User: The target is RelE, a bacterial addiction module toxin, and the binder is a 92-residue minibinder.

Target sequence: MITYDLTTHADRQLRKLPIDLQRRIIKKIKFYIATDNPLYFADSIKGEAGKIYRFRIGNWRVICDWIDKNGGHIQILNIKPRPHAY

Starting binder: MPLYTDADLKERASFYRDVDDLVYEAAAEHGDEALAALDEEFTATVLDFFRAVKRGDDALSNELLARAIELLQELIGFGIIESYPSSFGARQ

A model of the two together, with the target as the first chain:
């Protein structure tokens, strides 16, 4: 079963957001995990040795590490606004 | 031999993700209960499709894809999207 958590940094970023946005971000991550194919819903981030992924959730980006592919774990590293957002 | 390649599934997932964001924004902006219900059914159908594909249930995955296409047609009717990729047809 695929699991997830947040780094201390990402958790602080999440908790600064309005509560309904916090709920939407977590609901979407849980949805992607429930498909058993969460990485199909993510983009690979260029420039690092791969395992860094980005989920787009509204105007927000959730930057994640993928750990232990056989068991599967998503660690959320950053929650950032869309670059070039108005 | 799998019915859908990894590339096929990535394309579908990317499109479904984009559609869900558009429906969420439209439903929130308009307070439209019919649109919110449509989003909920579309989301559930997408979930079931990916799970059916993963376990190799070709009949169910084609059935769920047909339902997903019907829901996409309704979203076109709402003006949420203009079209969907022609590659989204059922597979043999």
């Amino acid at each position: 079963m695929i699991t997830y958590d947040l780094t201390t940094h990402a958790d602080r970023q999440l908790r600064k957001l309005p509560i309904d946005l916090q709920r939407r971000i977590i609901k979407k991550i849980k949805f992607y995990i429930a498909t058993d194919n969460p990485l199909y819903f993510a983009d690979s981030i260029k420039g690092e040795a791969g395992k860094i992924y980005r989920f787009r959730i509204g105007n927000w980006r959730v930057i994640c590490d993928w750990i232990d592919k056989n068991g599967g774990h998503i660690q959320i590293l950053n929650i950032k606004p869309r670059p070039h957002a108005y | 031999m799998p019915l859908y390649t990894d590339a096929d599934l990535k394309e579908r997932a990317s499109f479904y993700r984009d559609v869900d964001d558009l429906v969420y924004e439209a439903a929130a902006e308009h307070g439209d209960e019919a649109l919110a219900a449509l989003d909920e059914e579309f989301t559930a159908t997408v979930l079931d499709f990916f799970r059916a594909v993963k376990r190799g249930d070709d009949a169910l995955s084609n059935e769920l894809l047909a339902r997903a296409i019907e829901l996409l047609q309704e979203l076109i009717g709402f003006g949420i999207i203009e079209s969907y990729p022609s590659s989204f047809g059922a597979r043999q």

Where do they meet?

Model: The target's site has a basic patch of R24, K28 and R56 beside an aromatic surface of F31, Y32, Y40 and F41. Binder helix 1 runs from target Y40 to the basic patch, while helix 2 covers target F31 and T35. The structures and binding effects here are computed, so experiments could show something different.

User: Call the best design so far the parent. What do Y24W and L47N together do to affinity?

Model: They sharply lower predicted affinity. In the parent, binder Y24 rests against target R24, and binder L47 against target F31, A34 and T35. Losing leucine's nonpolar surface may hurt, but the variant cannot be placed reliably on the target, and neither edit can be blamed alone.

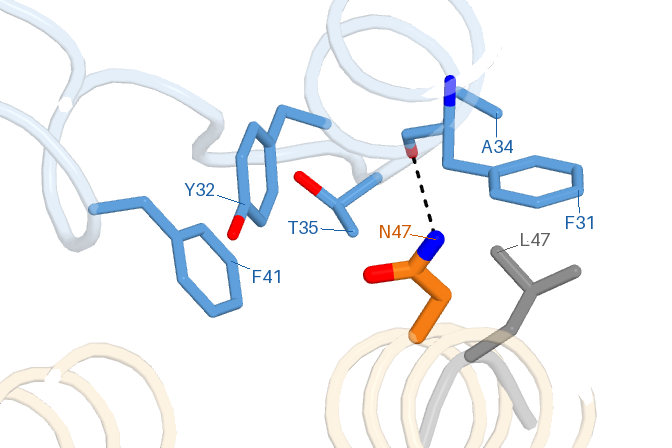
L47N near target F31, A34 and T35, with the old side chain gray, the new one orange and target residues blue. Here and below, any dashes link polar atoms that lie close in one sampled model; the text goes by what most predictions agree on, which may be fewer bonds.

User: What happens to binding with D21Y and R51N?

Model: It is predicted to deteriorate greatly. Binder D21 forms a salt bridge with target R24 and a hydrogen bond to the target's G58 backbone, while binder R51 touches target T35. A bulky, neutral tyrosine may suit the basic patch poorly, but there is no dependable structure of this double variant to check.

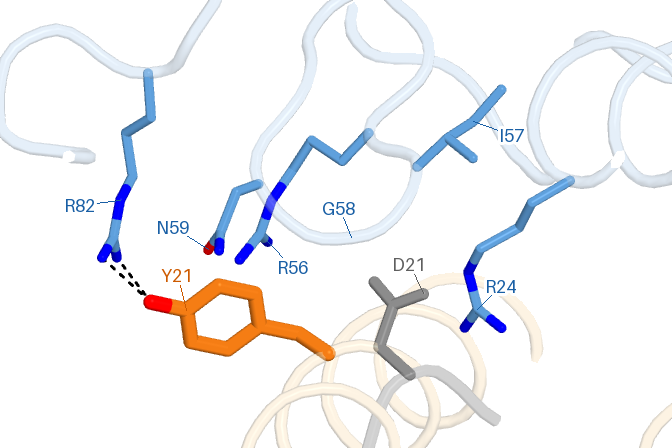
D21Y near target R24, R56 and G58.

User: How does the R17N variant compare with the parent?

Model: It is predicted to bind far more tightly and becomes the parent. Arginine hydrogen-bonds to the target's F41 backbone but presses against target R56, another positive charge. Asparagine instead hydrogen-bonds to target K28, Y32 and the R56 backbone. Binder S14 also gains a hydrogen bond to target R56, and binder D21 a salt bridge to target K28. Relief of repulsion and this polar network likely explain the gain.

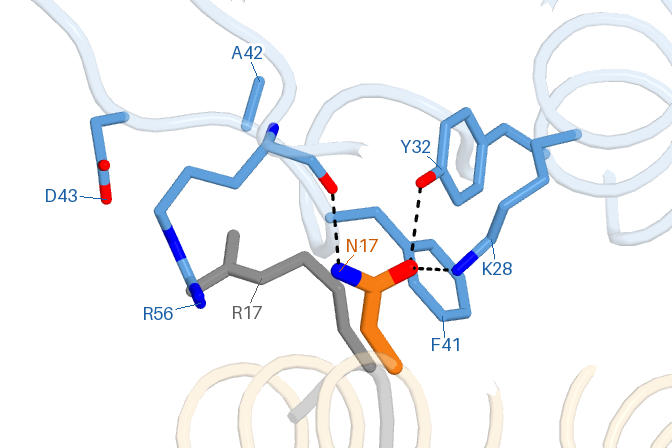
R17N among target K28, Y32, F41 and R56.

User: What does E40D do to affinity?

Model: Nothing meaningful is predicted, so the parent stays. Neither acid at this helix 2 position holds a steady target contact in this comparison.

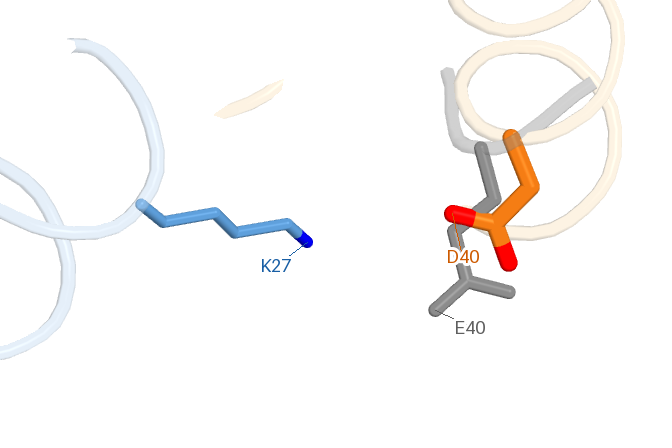
E40D near target K27.

User: What happens when the binder carries D21E and L47H?

Model: Modelled binding deteriorates, and both edits are dropped. Binder E21 keeps the salt bridge to target R24 but loses the one to K28. Binder H47 hydrogen-bonds to the target's A34 backbone but gives up leucine's contacts with target F31 and T35. Binder N17 also loses part of its network, and any of these losses could matter.

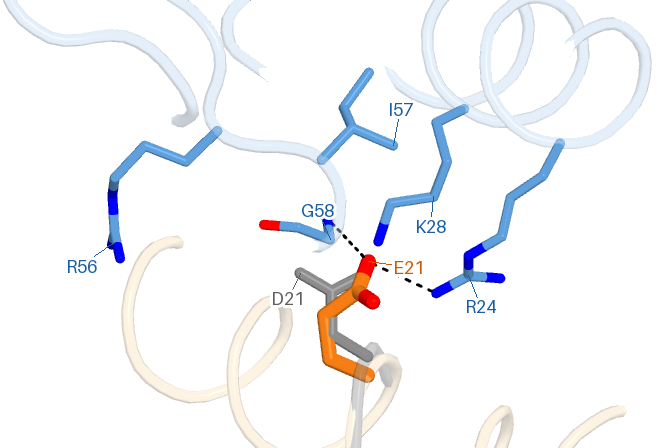
D21E near target R24, K28 and G58.

User: Describe how the variant with T43L and L47R binds.

Model: It is expected to bind more tightly than the parent, and both edits carry forward. Binder T43 only grazes target F31, whereas leucine settles against the ring. Binder R47 still covers target F31, A34 and T35, presumably with its hydrocarbon stem. Better burial of F31 is a plausible cause, though neither edit is tested alone.

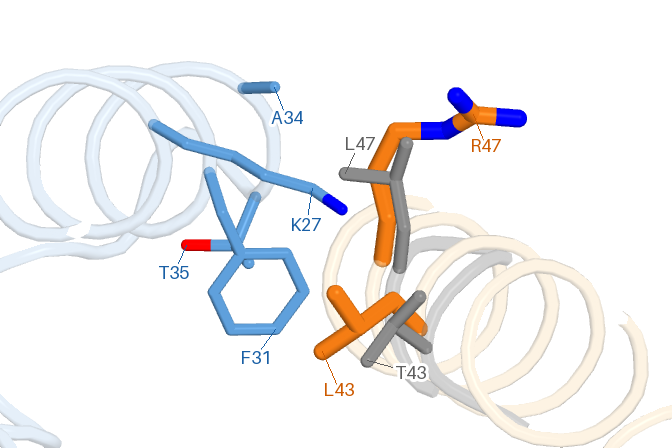
T43L and L47R near target K27, F31, A34 and T35.

User: What do L9Y and R51W do to affinity?

Model: They lower predicted affinity. Binder Y9 touches target Y40 as leucine does. Binder W51 keeps arginine's contacts with target A34 and T35 and adds D36. However, binder F50 and K54 lose touch with target N37, suggesting that the added bulk disturbs the fit along that loop.

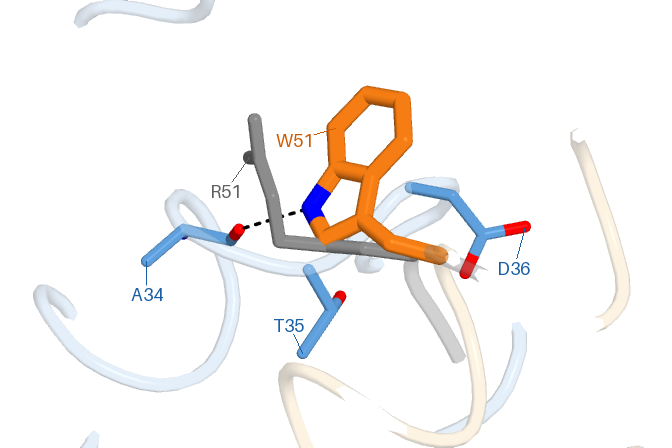
R51W beside target A34, T35 and D36.

User: What happens to binding with M1Q?

Model: It is predicted to stay level, and the edit is not kept. The binder's first residue lies in a loop and makes no lasting target contact with either side chain.

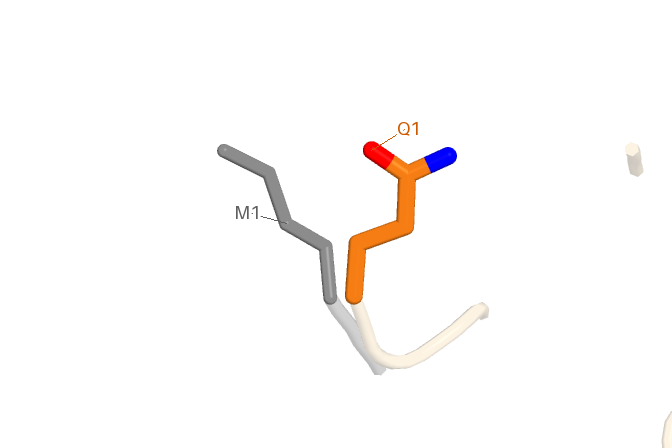
M1Q, with no target residue close enough to draw.

User: How does the variant with N17K and V46I compare?

Model: It is modelled as binding more weakly than the parent. Binder I46 meets target F31 as valine does, but K17 loses asparagine's hydrogen bonds, and binder S14 loses its bond to target R56. A long, positive side chain at the basic patch is the likelier culprit, although the edits are not separated.

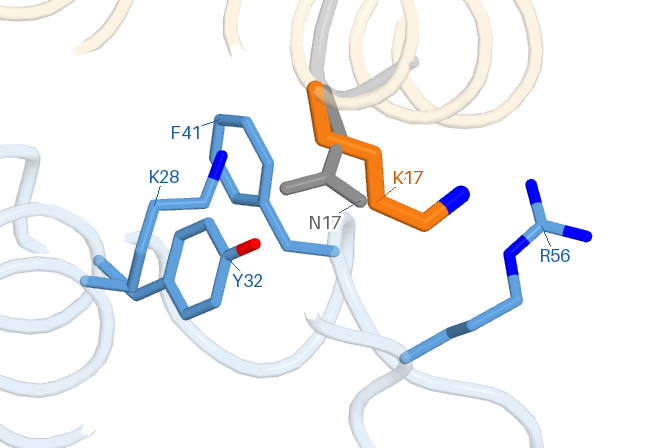
N17K among target K28, Y32, F41 and R56.

User: What does pairing M1Q with K54A do to affinity?

Model: Predicted affinity holds steady, so the parent stays. Binder residue 1 remains out of contact. Binder K54, on helix 2, hydrogen-bonds to the target's D36 backbone and leans on D36 and N37, while alanine merely brushes N37. Those lysine contacts appear to contribute little.

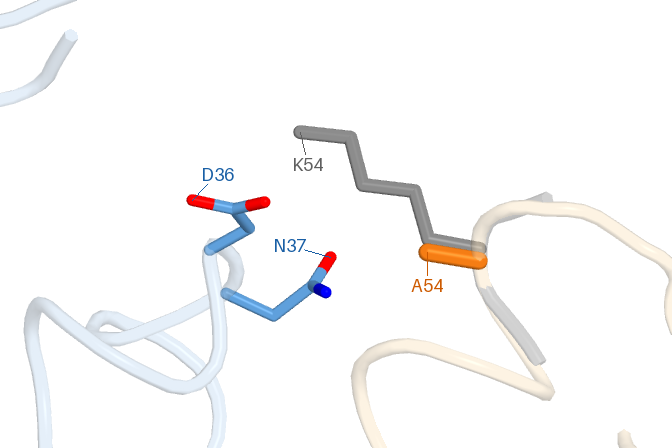
K54A near target D36 and N37.

User: What happens to binding with R47V?

Model: Computed binding stays level, and the parent keeps arginine. Valine covers the same target residues, F31, A34 and T35, which suggests that this position needs no positive charge.

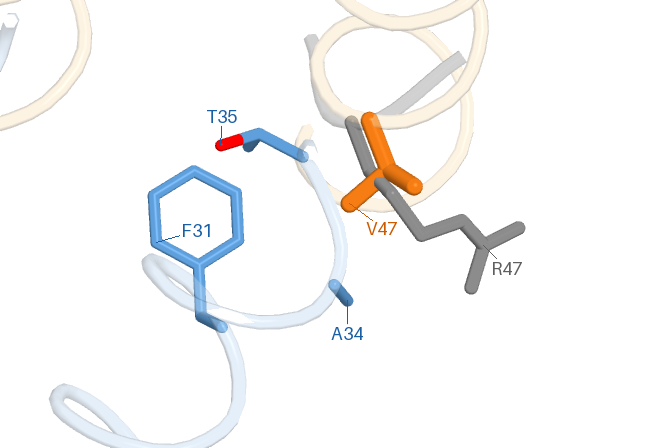
R47V beside target F31, A34 and T35.

User: Describe how the variant with D21N and K54A binds.

Model: It is predicted to bind about as the parent does and is not adopted. Binder N21 gives up the salt bridges to target R24 and K28, but hydrogen-bonds to target R24 and the R56 and G58 backbones, and touches I57. These contacts may make up for the lost charge. Binder A54 again lets go of target D36.

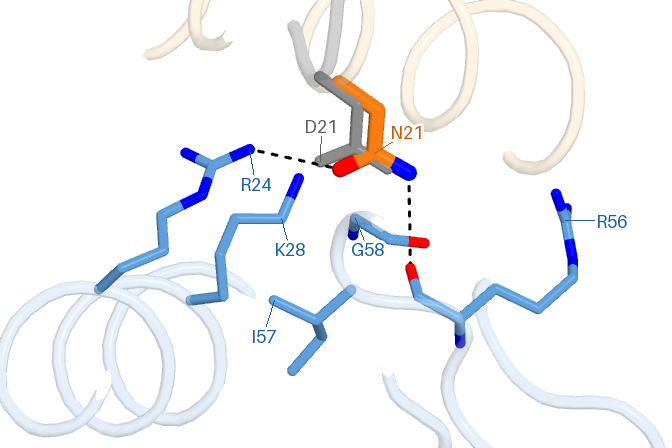
D21N near target R24, K28, R56, I57 and G58.

User: What does R47Y do to affinity?

Model: It lowers predicted affinity greatly. Tyrosine touches target F31, A34 and T35 just as arginine does, while binder D20 loses its close fit with target K28, and binder K54 with target N37. The contacts do not explain so large a drop, though a rigid ring may fit poorly here.

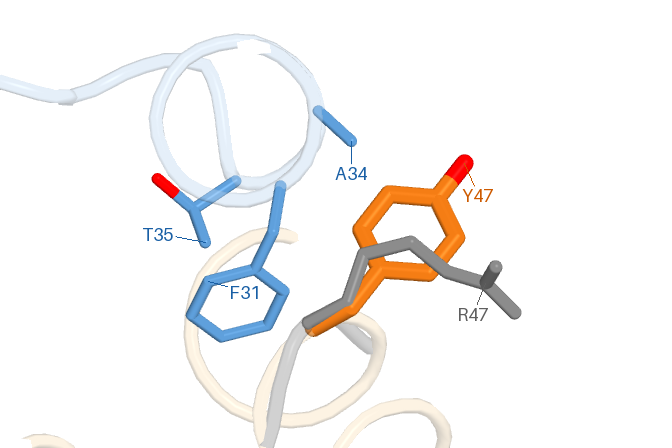
R47Y beside target F31, A34 and T35.

User: What happens when the binder carries K54L?

Model: Binding is expected to stay level, leaving the parent unchanged. Leucine still rests on target D36 but loses the backbone hydrogen bond and the contact with target N37, apparently at little cost.

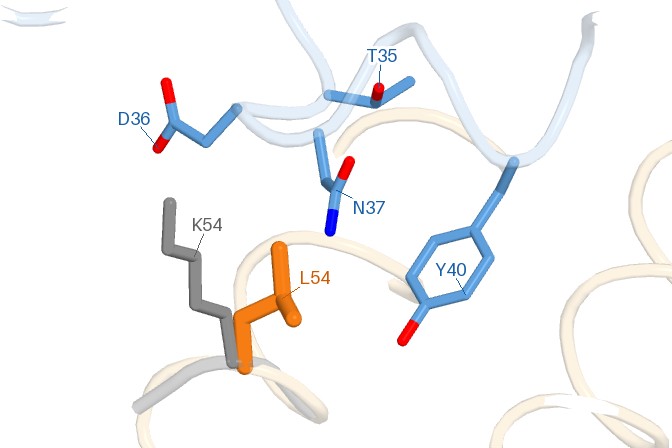
K54L near target T35, D36, N37 and Y40.

User: How does the variant with D8E and K54G compare?

Model: Its predicted binding is about the same as the parent's, and neither edit is kept. Binder position 8, on helix 1, has no stable target contact with either acid. Binder G54 loses lysine's hold on target D36 and scarcely reaches N37, so this side chain seems dispensable.

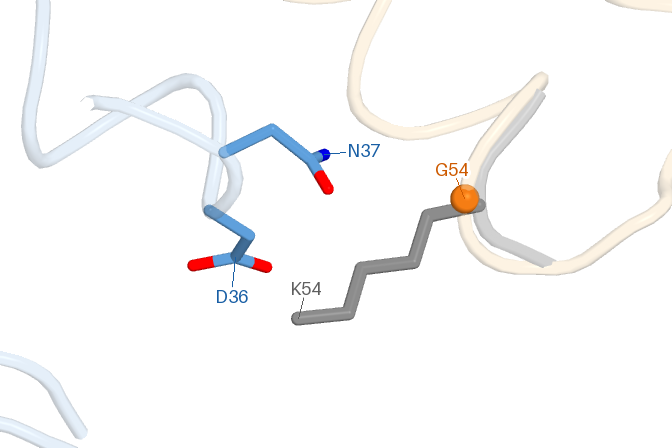
K54G near target D36 and N37.

User: What do N17R and Y24E do to affinity?

Model: They lower predicted affinity. Binder E24 trades tyrosine's contact with target R24 for salt bridges to R24 and K28, but binder D20 loses its own bridge to R24. Binder R17 abandons asparagine's network and again crowds target R56 with like charge, which probably outweighs anything the glutamate offers.

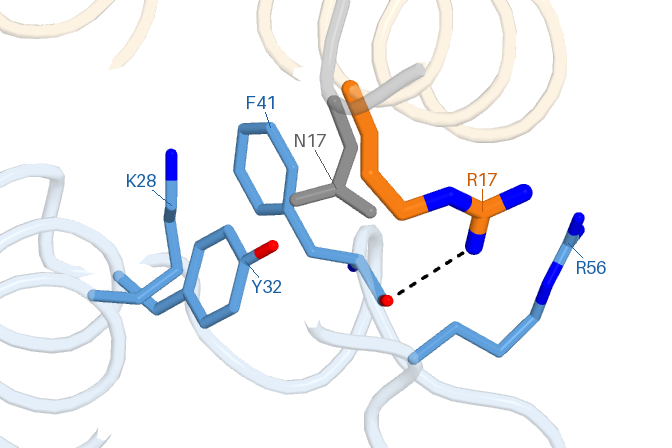
N17R among target K28, Y32, F41 and R56.

User: Which design ranks best overall?

Model: The one carrying R17N, T43L and L47R, which is predicted to bind far better than the start and has a confidently modelled interface.

Its sequence: MPLYTDADLKERASFYNDVDDLVYEAAAEHGDEALAALDEEFLATVRDFFRAVKRGDDALSNELLARAIELLQELIGFGIIESYPSSFGARQ

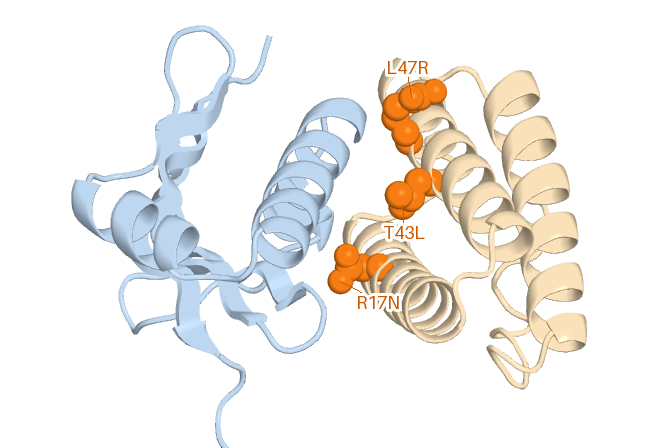
The whole complex, with the target pale blue, the binder pale orange and the side chains changed by R17N, T43L and L47R as orange spheres.

User: What does this target want from a binder?

Model: At the basic patch, the predictions favor a small, neutral hydrogen-bonding residue at binder position 17, with asparagine giving the clearest gain. Binder S14 and the acids D18, D20 and D21 surround it, although asparagine also appears tolerated at 21.

On the aromatic surface, they favor aliphatic contact with target F31 from binder L43, V46 and position 47, where arginine and valine serve about equally. Binder L9, A13 and F50 cover the target's Y40 and F41 region, though their individual contributions are untested. Binder positions 1, 8, 40 and 54 tolerate the substitutions tried.

The predictions argue against a long, positive side chain at binder position 17 and tyrosine at 47. Asparagine or histidine at 47, tyrosine or glutamate at 21, tyrosine at 9 and tryptophan at 24 or 51 also warrant caution, but that evidence comes only from paired edits.